# Fitting a nanobody to an ASCH domain

Exposed strand edges offer backbone hydrogen bonds, oily side chains favor burial, and acidic groups need water or a polar partner. A binder must reconcile all three at this site on an ASCH domain-containing protein from Sphingobacterium.

Target sequence: MSKTQKTPVLIIKEIFFNQILSGEKIEEYRSLSDHYFKMFFDKNKDGEYEFRQPVDKIVLAVGYHKTRKTAVVELKDIYIVEFQHVIPEGFEKGDECFVLELGKVLERNF

Starting nanobody: DVQLVESGGGLVQPGGSLRLSCAASGFTENMSLMGWFRQAPGKEREFIGAISRSGGYKFYAVSVKGRFTISRDNSKNTLYLQMNSLRPEDTAVYYCAAFSRLSLSGRTGEAYWGQGTLVTVSS

Predicted structure:
Amino acid sequence: MSKTQKTPVLIIKEIFFNQILSGEKIEEYRSLSDHYFKMFFDKNKDGEYEFRQPVDKIVLAVGYHKTRKTAVVELKDIYIVEFQHVIPEGFEKGDECFVLELGKVLERNF
Amino acid sequence: DVQLVESGGGLVQPGGSLRLSCAASGFTENMSLMGWFRQAPGKEREFIGAISRSGGYKFYAVSVKGRFTISRDNSKNTLYLQMNSLRPEDTAVYYCAAFSRLSLSGRTGEAYWGQGTLVTVSS
């Protein structure tokens, strides 16, 4: 069995989930943190992050319960940024973030 | 605008070490992420590693795993690349880069680049 890249699962509020599915929202923001680094990078035995395989899709989930809405969405690119001027909801000037550039809705499970 | 000037390149024997420096000047908001790339003759530019402004996050290409260390000194606006255990395949022009945002897919449209410094690893 060949190794496959694990599809990251991201928890999201329903309002933003619906905006992504409609195409209204094309970027999703996550803090620059070890949690999200481990989601997109490998961590070697020396504690250093290594970029090796592109992630091309993500699973969005509305909450944590087992019957939650989910969708699989194309991930066109990931950026690392520091917000200075235009600051998304929930962030502050100087925050360092992953920015997920989203594409097509590939699958709906709801 | 950001201006970047690399230094520290040269000729070194296999197994040797070099430390590259990159002096940066210009708009500090465009220096959120800084990193190193290299380009060998006839090859595409290759990502080496990058470091966040805080210095709390740094990451490397697998090709240089465990041999190269990136660091930055924000008080001097200087980026460093410590290269150890150098091999002939590390021979390349090494470029410093600064990003307003860093694409993990390798797009370079929002980056500022230095002129490069040549590293030659040969007996």

Numbering is sequential along each chain and follows no antibody scheme. Every structure and outcome here is a computed view of the interface, not a laboratory measurement. Each mutant is built on and compared with the current lead, initially the starting nanobody.

## 1. L104S

Gain, loss or no change from L104S in CDR3?

Prediction: A large loss.

Leucine lies against target F41, F51 and I78. Serine keeps the backbone hydrogen bond to I78 and adds bonds to target Q53 and D77, but no longer packs against I78. Polar bonds seem a poor exchange for filling this oily patch, and leucine stays.

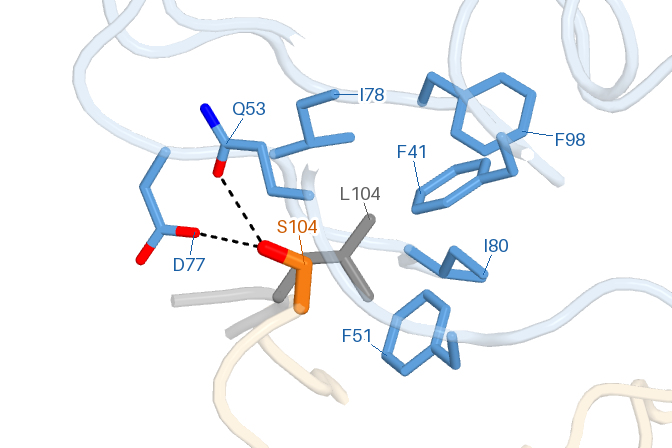
L104S, old side chain gray and new orange, with target residues including F41, F51, Q53, D77 and I78 in blue. Each close-up shows one of several predicted models, with close polar atoms joined by dashes; the text follows the consensus of the predictions, so the two can differ.

## 2. S54K and R107Y

What happens to predicted binding if we go with S54K in CDR2 and R107Y in CDR3?

Prediction: It is roughly unchanged, so neither is kept.

Lysine forms a salt bridge with target D95 and engages E96, which serine only grazes. Tyrosine gives up arginine's salt bridges to target D77 and E101 and its hydrogen bond to Y79. A gain in one loop may offset a loss in the other.

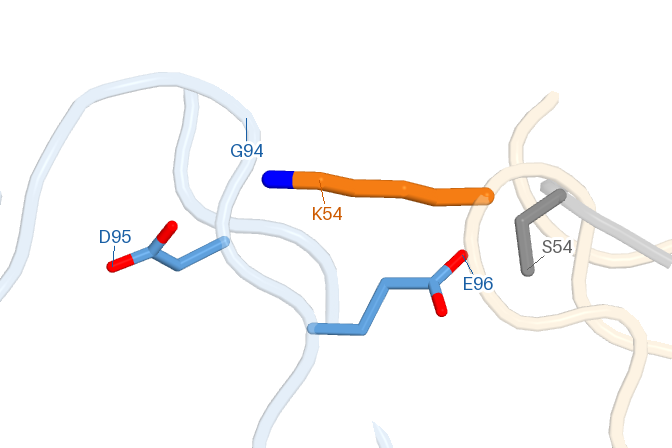
S54K beside target G94, D95 and E96.

## 3. R101Y

Could you tell me whether R101Y in CDR3 improves the modelled affinity?

Prediction: No, it drops, and arginine stays.

Both side chains rest on target Y79 and V81, but tyrosine cannot form the salt bridge to E27. Binder V62 also loses touch with target R52. Either loss could contribute.

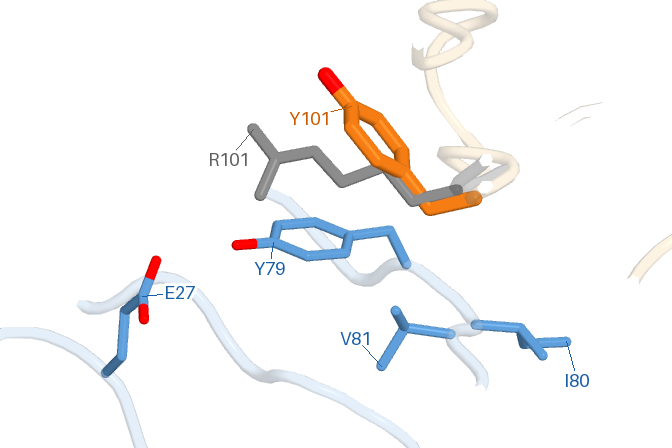
R101Y with target E27, Y79, I80 and V81.

## 4. L33M and S100T

Tell me whether L33M in CDR1 and S100T in CDR3 affect predicted binding.

Prediction: They seem to: binding improves, and this mutant becomes the current lead.

Methionine touches target I80, as leucine does. Binder position 100 goes from brushing target V81 to pairing backbones with E82. Elsewhere, binder K58 gains a salt bridge to target E48, while binder S103 and S105 lose hydrogen bonds to target D77. The loops may sit better overall, but neither substitution can take sole credit.

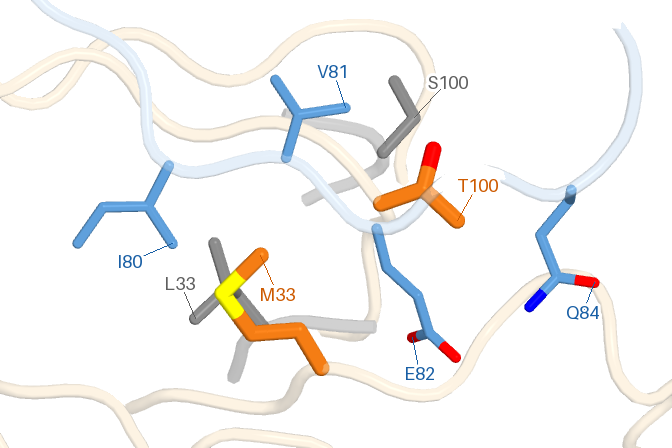
L33M and S100T with target I80, V81, E82 and Q84.

## 5. Y57V and S103D

Gain, loss or no change from Y57V in CDR2 with S103D in CDR3?

Prediction: A large loss, and both are discarded.

In the current lead, the tyrosine covers target L32, S33, F37 and Y49, and the serine touches Y79. The mutant cannot be placed reliably. Losing the ring or adding charge near target D77 could be responsible.

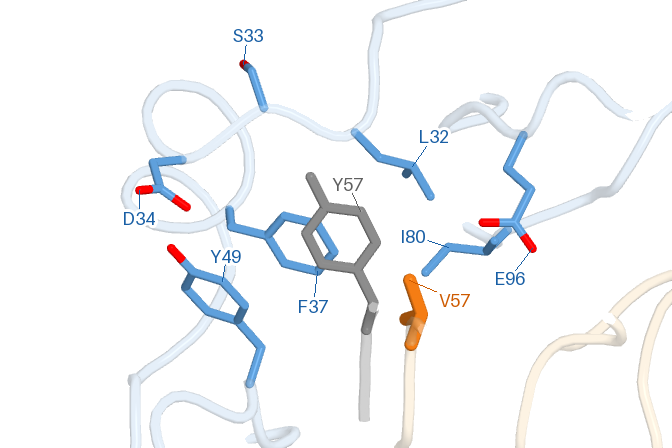
Y57V near target L32, S33, F37 and Y49.

## 6. E29L

What happens to modelled binding with E29L in CDR1?

Prediction: Nothing much; the current lead stands.

Glutamate forms a salt bridge with target K93, whereas leucine finds no lasting partner. The bridge appears dispensable, as ion pairs exposed to water often are.

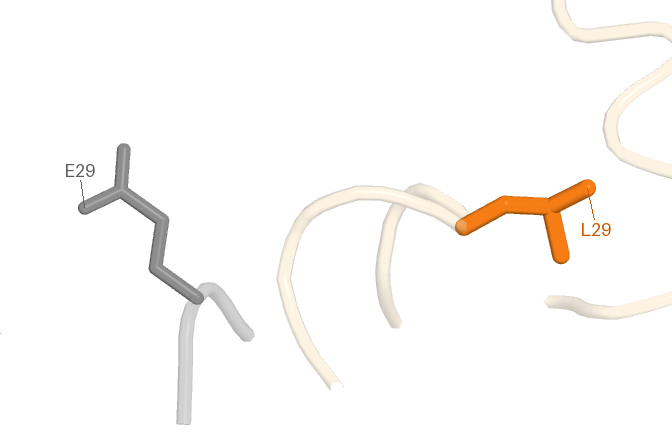
E29L, with the old binder laid onto the new pose and no target residue close enough to draw.

## 7. R101E

Would you say that R101E improves the predicted affinity?

Prediction: No, it holds steady, and the substitution is not kept.

In the current lead, arginine contacts target Y79 and V81 without bridging to E27. Glutamate preserves that packing, and binder S103 regains its bond to target D77. Positive charge thus seems unnecessary in this background, so charge alone may not explain the earlier tyrosine result.

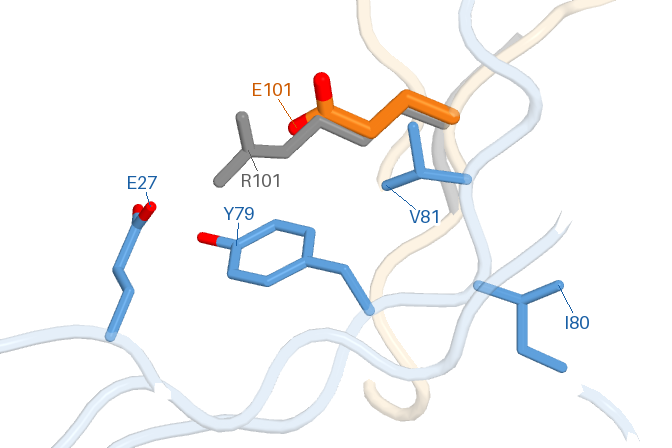
R101E with target E27, Y79, I80 and V81.

## 8. S54V

Tell me whether S54V affects how the nanobody is predicted to bind.

Prediction: It seems to: binding improves, and valine joins the current lead.

Valine packs against target E96, and the backbones of binder V54 and G55 both form hydrogen bonds to that glutamate. Binder M33 and T100 gain packing too, although binder Y57 loses its bond to the target L32 backbone. A compact, branched side chain may settle CDR2 against E96.

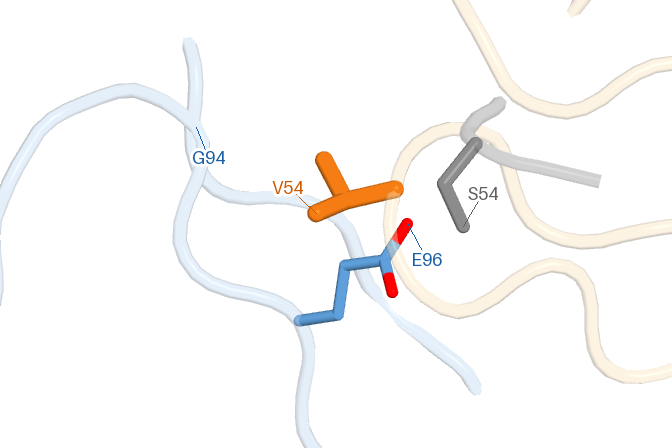
S54V beside target G94 and E96.

## 9. V54Y

Gain, loss or no change from V54Y?

Prediction: A loss, so valine stays.

Tyrosine makes no stable contact, and the backbone bonds from binder positions 53 to 55 to target E96 all disappear. Lysine at 54 does engage E96, so the trouble is more likely the broad, rigid ring than length alone.

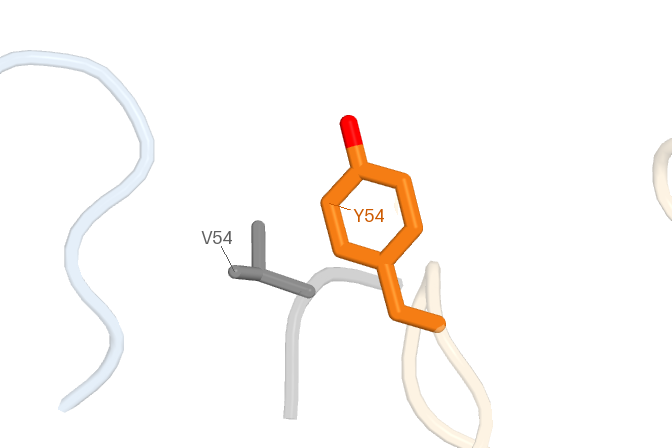
V54Y, with the old binder overlaid on the new pose and no target residue near enough to show.

## 10. M33W and K58F

What happens to predicted binding if we combine M33W in CDR1 with K58F in CDR2?

Prediction: It gets much weaker, and neither is kept.

The methionine sits against target I80 and V81, while the lysine pairs with E48 and bonds to the Y49 backbone. No dependable arrangement emerges for the mutant. Crowding by tryptophan and loss of the charge pair are both plausible causes.

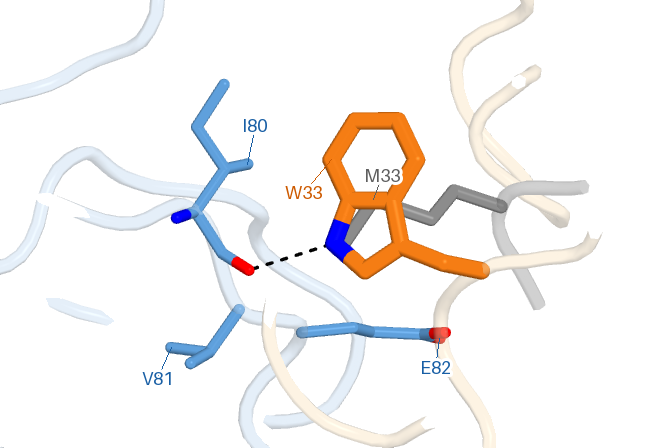
M33W near target I80, V81 and E82.

## 11. F59M

Could you tell me whether F59M in CDR2 raises the computed affinity?

Prediction: No, it is about the same, and phenylalanine stays.

Methionine retains contact with target F37, F41 and I80, trading Y49 for F51. A flexible hydrophobic chain apparently substitutes for the ring. The bridge from binder R101 to target E27, present again in the current lead, vanishes without evident cost.

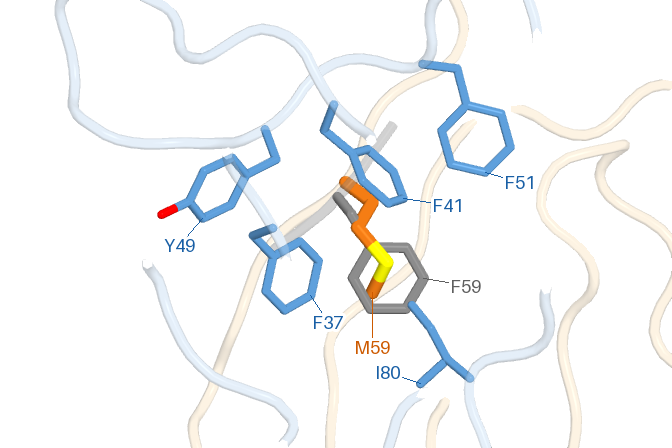
F59M among target F37, F41, Y49, F51 and I80.

## 12. K58W

Tell me whether K58W affects modelled binding.

Prediction: It seems to: binding weakens sharply, so lysine stays.

Tryptophan still touches target E48 and keeps the backbone bond to Y49, but the salt bridge is gone. New hydrogen bonds elsewhere do not compensate. This suggests that positive charge matters here, though the ring's bulk may also hurt.

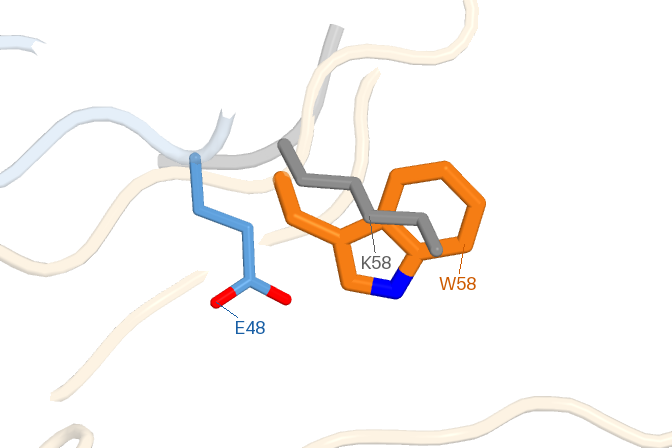
K58W beside target E48.

## 13. S52R

Gain, loss or no change from S52R in the binder's CDR2?

Prediction: A large loss, and serine stays.

Serine scarcely reaches target L32 and E96; arginine packs against the first and forms a salt bridge with the second. However, binder E29 loses its bridge to target K93, and binder M33 and R53 lose packing on target V81 and E82, respectively. Making room for arginine may displace its neighbors.

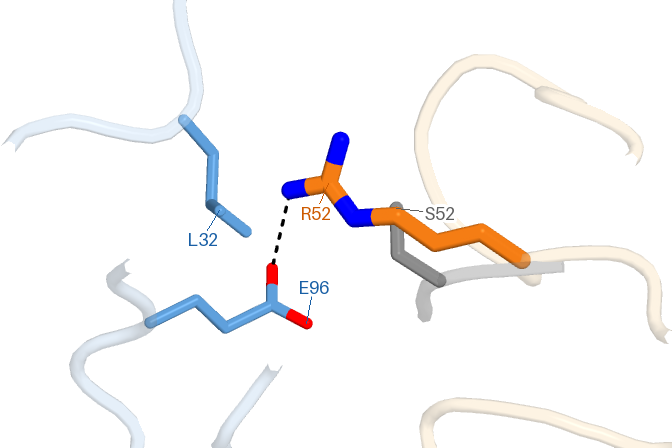
S52R with target L32 and E96.

## 14. S52T and T100S

What happens to expected binding if we go with S52T and T100S?

Prediction: It is roughly unchanged; the current lead stands.

Threonine at 52 adds packing against target L32. Serine at 100 keeps both the backbone bond to target E82 and the contact with Q84, so in this setting neither appears to need threonine's methyl group.

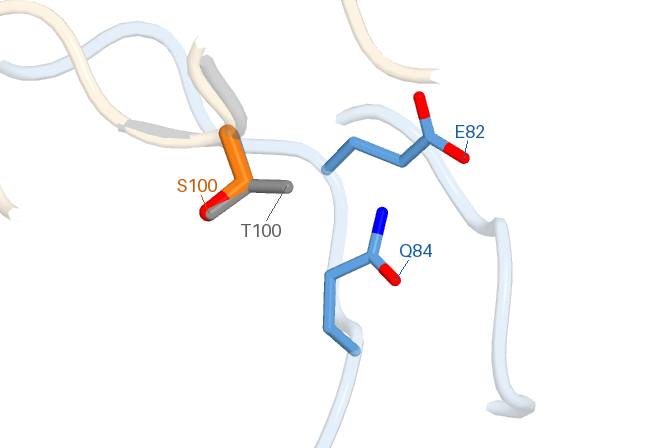
T100S beside target E82 and Q84.

## 15. Y57R and S103I

Would you say that Y57R with S103I improves the predicted affinity?

Prediction: No, it drops steeply, and both are discarded.

The substitutions replace a ring lying on target L32, S33 and F37 and a small residue against Y79. The mutant's placement is too uncertain to read new contacts. Both mutants lacking binder Y57 fare badly, but both also change S103, so the cause remains open.

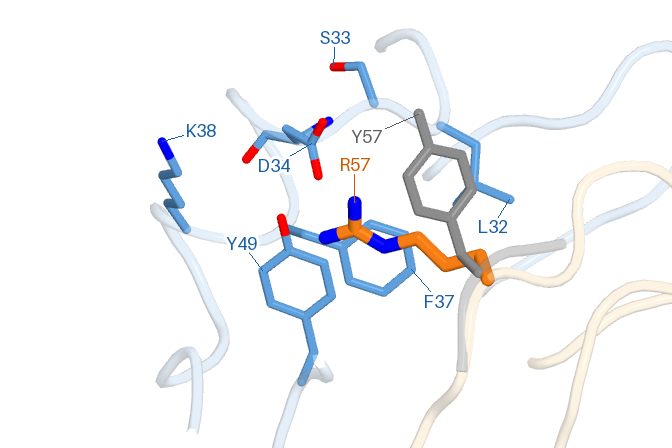
Y57R laid onto the earlier design's pose, near target L32, S33, D34 and F37.

## 16. M33R and L104V

Tell me whether M33R and L104V affect computed binding.

Prediction: They seem to: binding weakens greatly, and neither is kept.

Arginine gains salt bridges to target E82 and E96 but leaves I80. Valine keeps target F41, F51 and I78, yet also loses I80, and binder G55 loses its bond to target E96. Uncovering hydrophobic surface may cost more than the new charge pairs return.

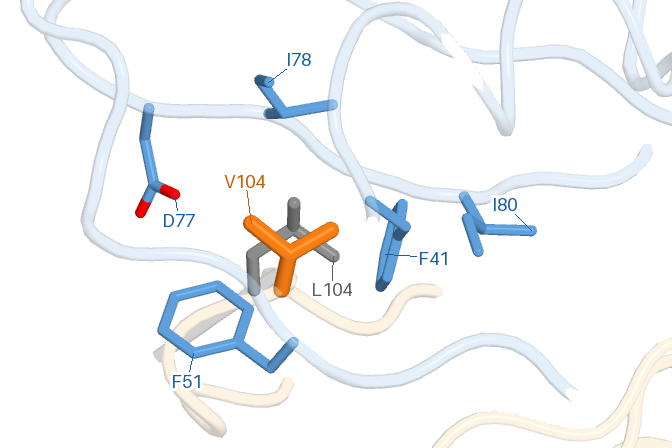
L104V among target F41, F51, I78 and I80.

## 17. F59H and L104F

Gain, loss or no change from F59H with L104F?

Prediction: A large loss; the current lead stands.

Both original residues contact target F41 and I80 within the hydrophobic patch. With no trustworthy model of the mutant complex, we can only suspect that histidine is too polar, phenylalanine too bulky, or both.

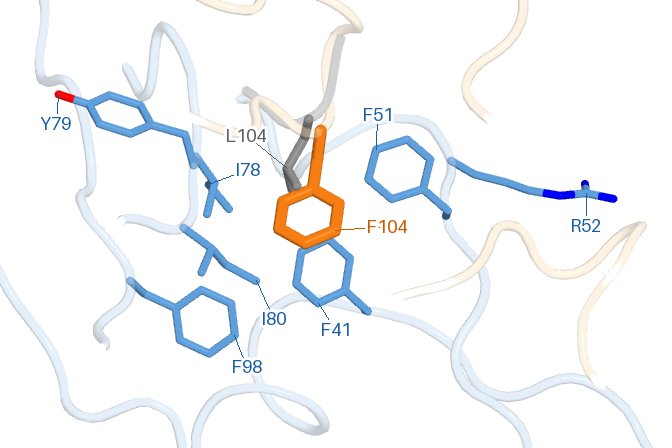
L104F near target F41, F51, I78 and I80.

## 18. G55N and T100S

What happens to predicted binding with G55N in CDR2 and T100S in CDR3?

Prediction: Little changes, and neither is kept.

Asparagine retains the backbone bond to target E96 and adds one from its side chain. Serine keeps its bond to target E82 but loses contact with Q84. These small changes may cancel, or each may matter little.

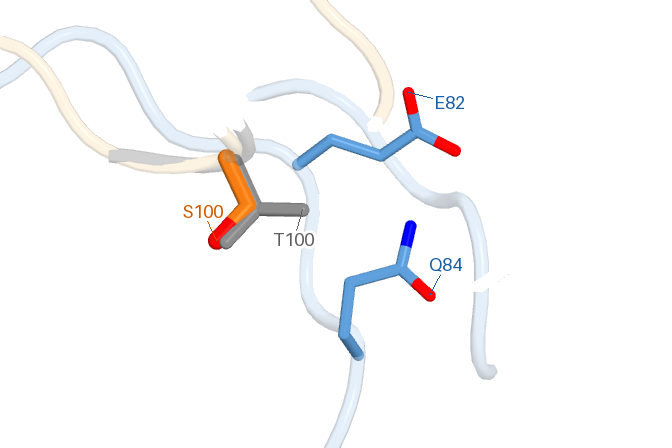
T100S with target E82 and Q84.

## What this target wants

The best design carries L33M, S100T and S54V, from mutants 4 and 8. It is predicted to bind far better than the start, with a confidently modelled interface.

Final nanobody: DVQLVESGGGLVQPGGSLRLSCAASGFTENMSMMGWFRQAPGKEREFIGAISRVGGYKFYAVSVKGRFTISRDNSKNTLYLQMNSLRPEDTAVYYCAAFTRLSLSGRTGEAYWGQGTLVTVSS

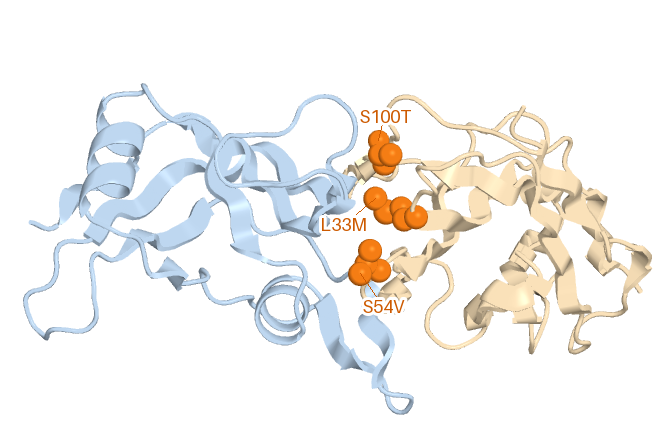
The final complex, target pale blue and binder pale orange, with side chains that differ from the start as orange spheres.

The predictions favor a hydrophobic center framed by backbone pairing. Binder K58 and Y60 pair with the target strand at Y49 and F51, while binder T100, L102 and L104 pair with target E82, I80 and I78. The oily surface formed by target F37, F41, F51, I78 and I80 suits a binder with leucine at 104, phenylalanine or methionine at 59, and probably a nonpolar chain such as methionine at 33. Binder Y57 and S103 look worth preserving, although their roles are not separated.

Around that center, the predictions favor lysine at binder position 58 facing target E48. Near target E96, they favor a small binder residue at 52 and valine at 54, which seem to let the CDR2 backbone reach the glutamate. Binder positions 29, 55 and 100 appear more tolerant, and 101 accepts glutamate in the background tested.

The changes to avoid are serine at 104, arginine at 52, and large rings at 54, 58 and perhaps 101. Acidic as this site is, the predictions do not reward an extra salt bridge that comes at the expense of existing packing.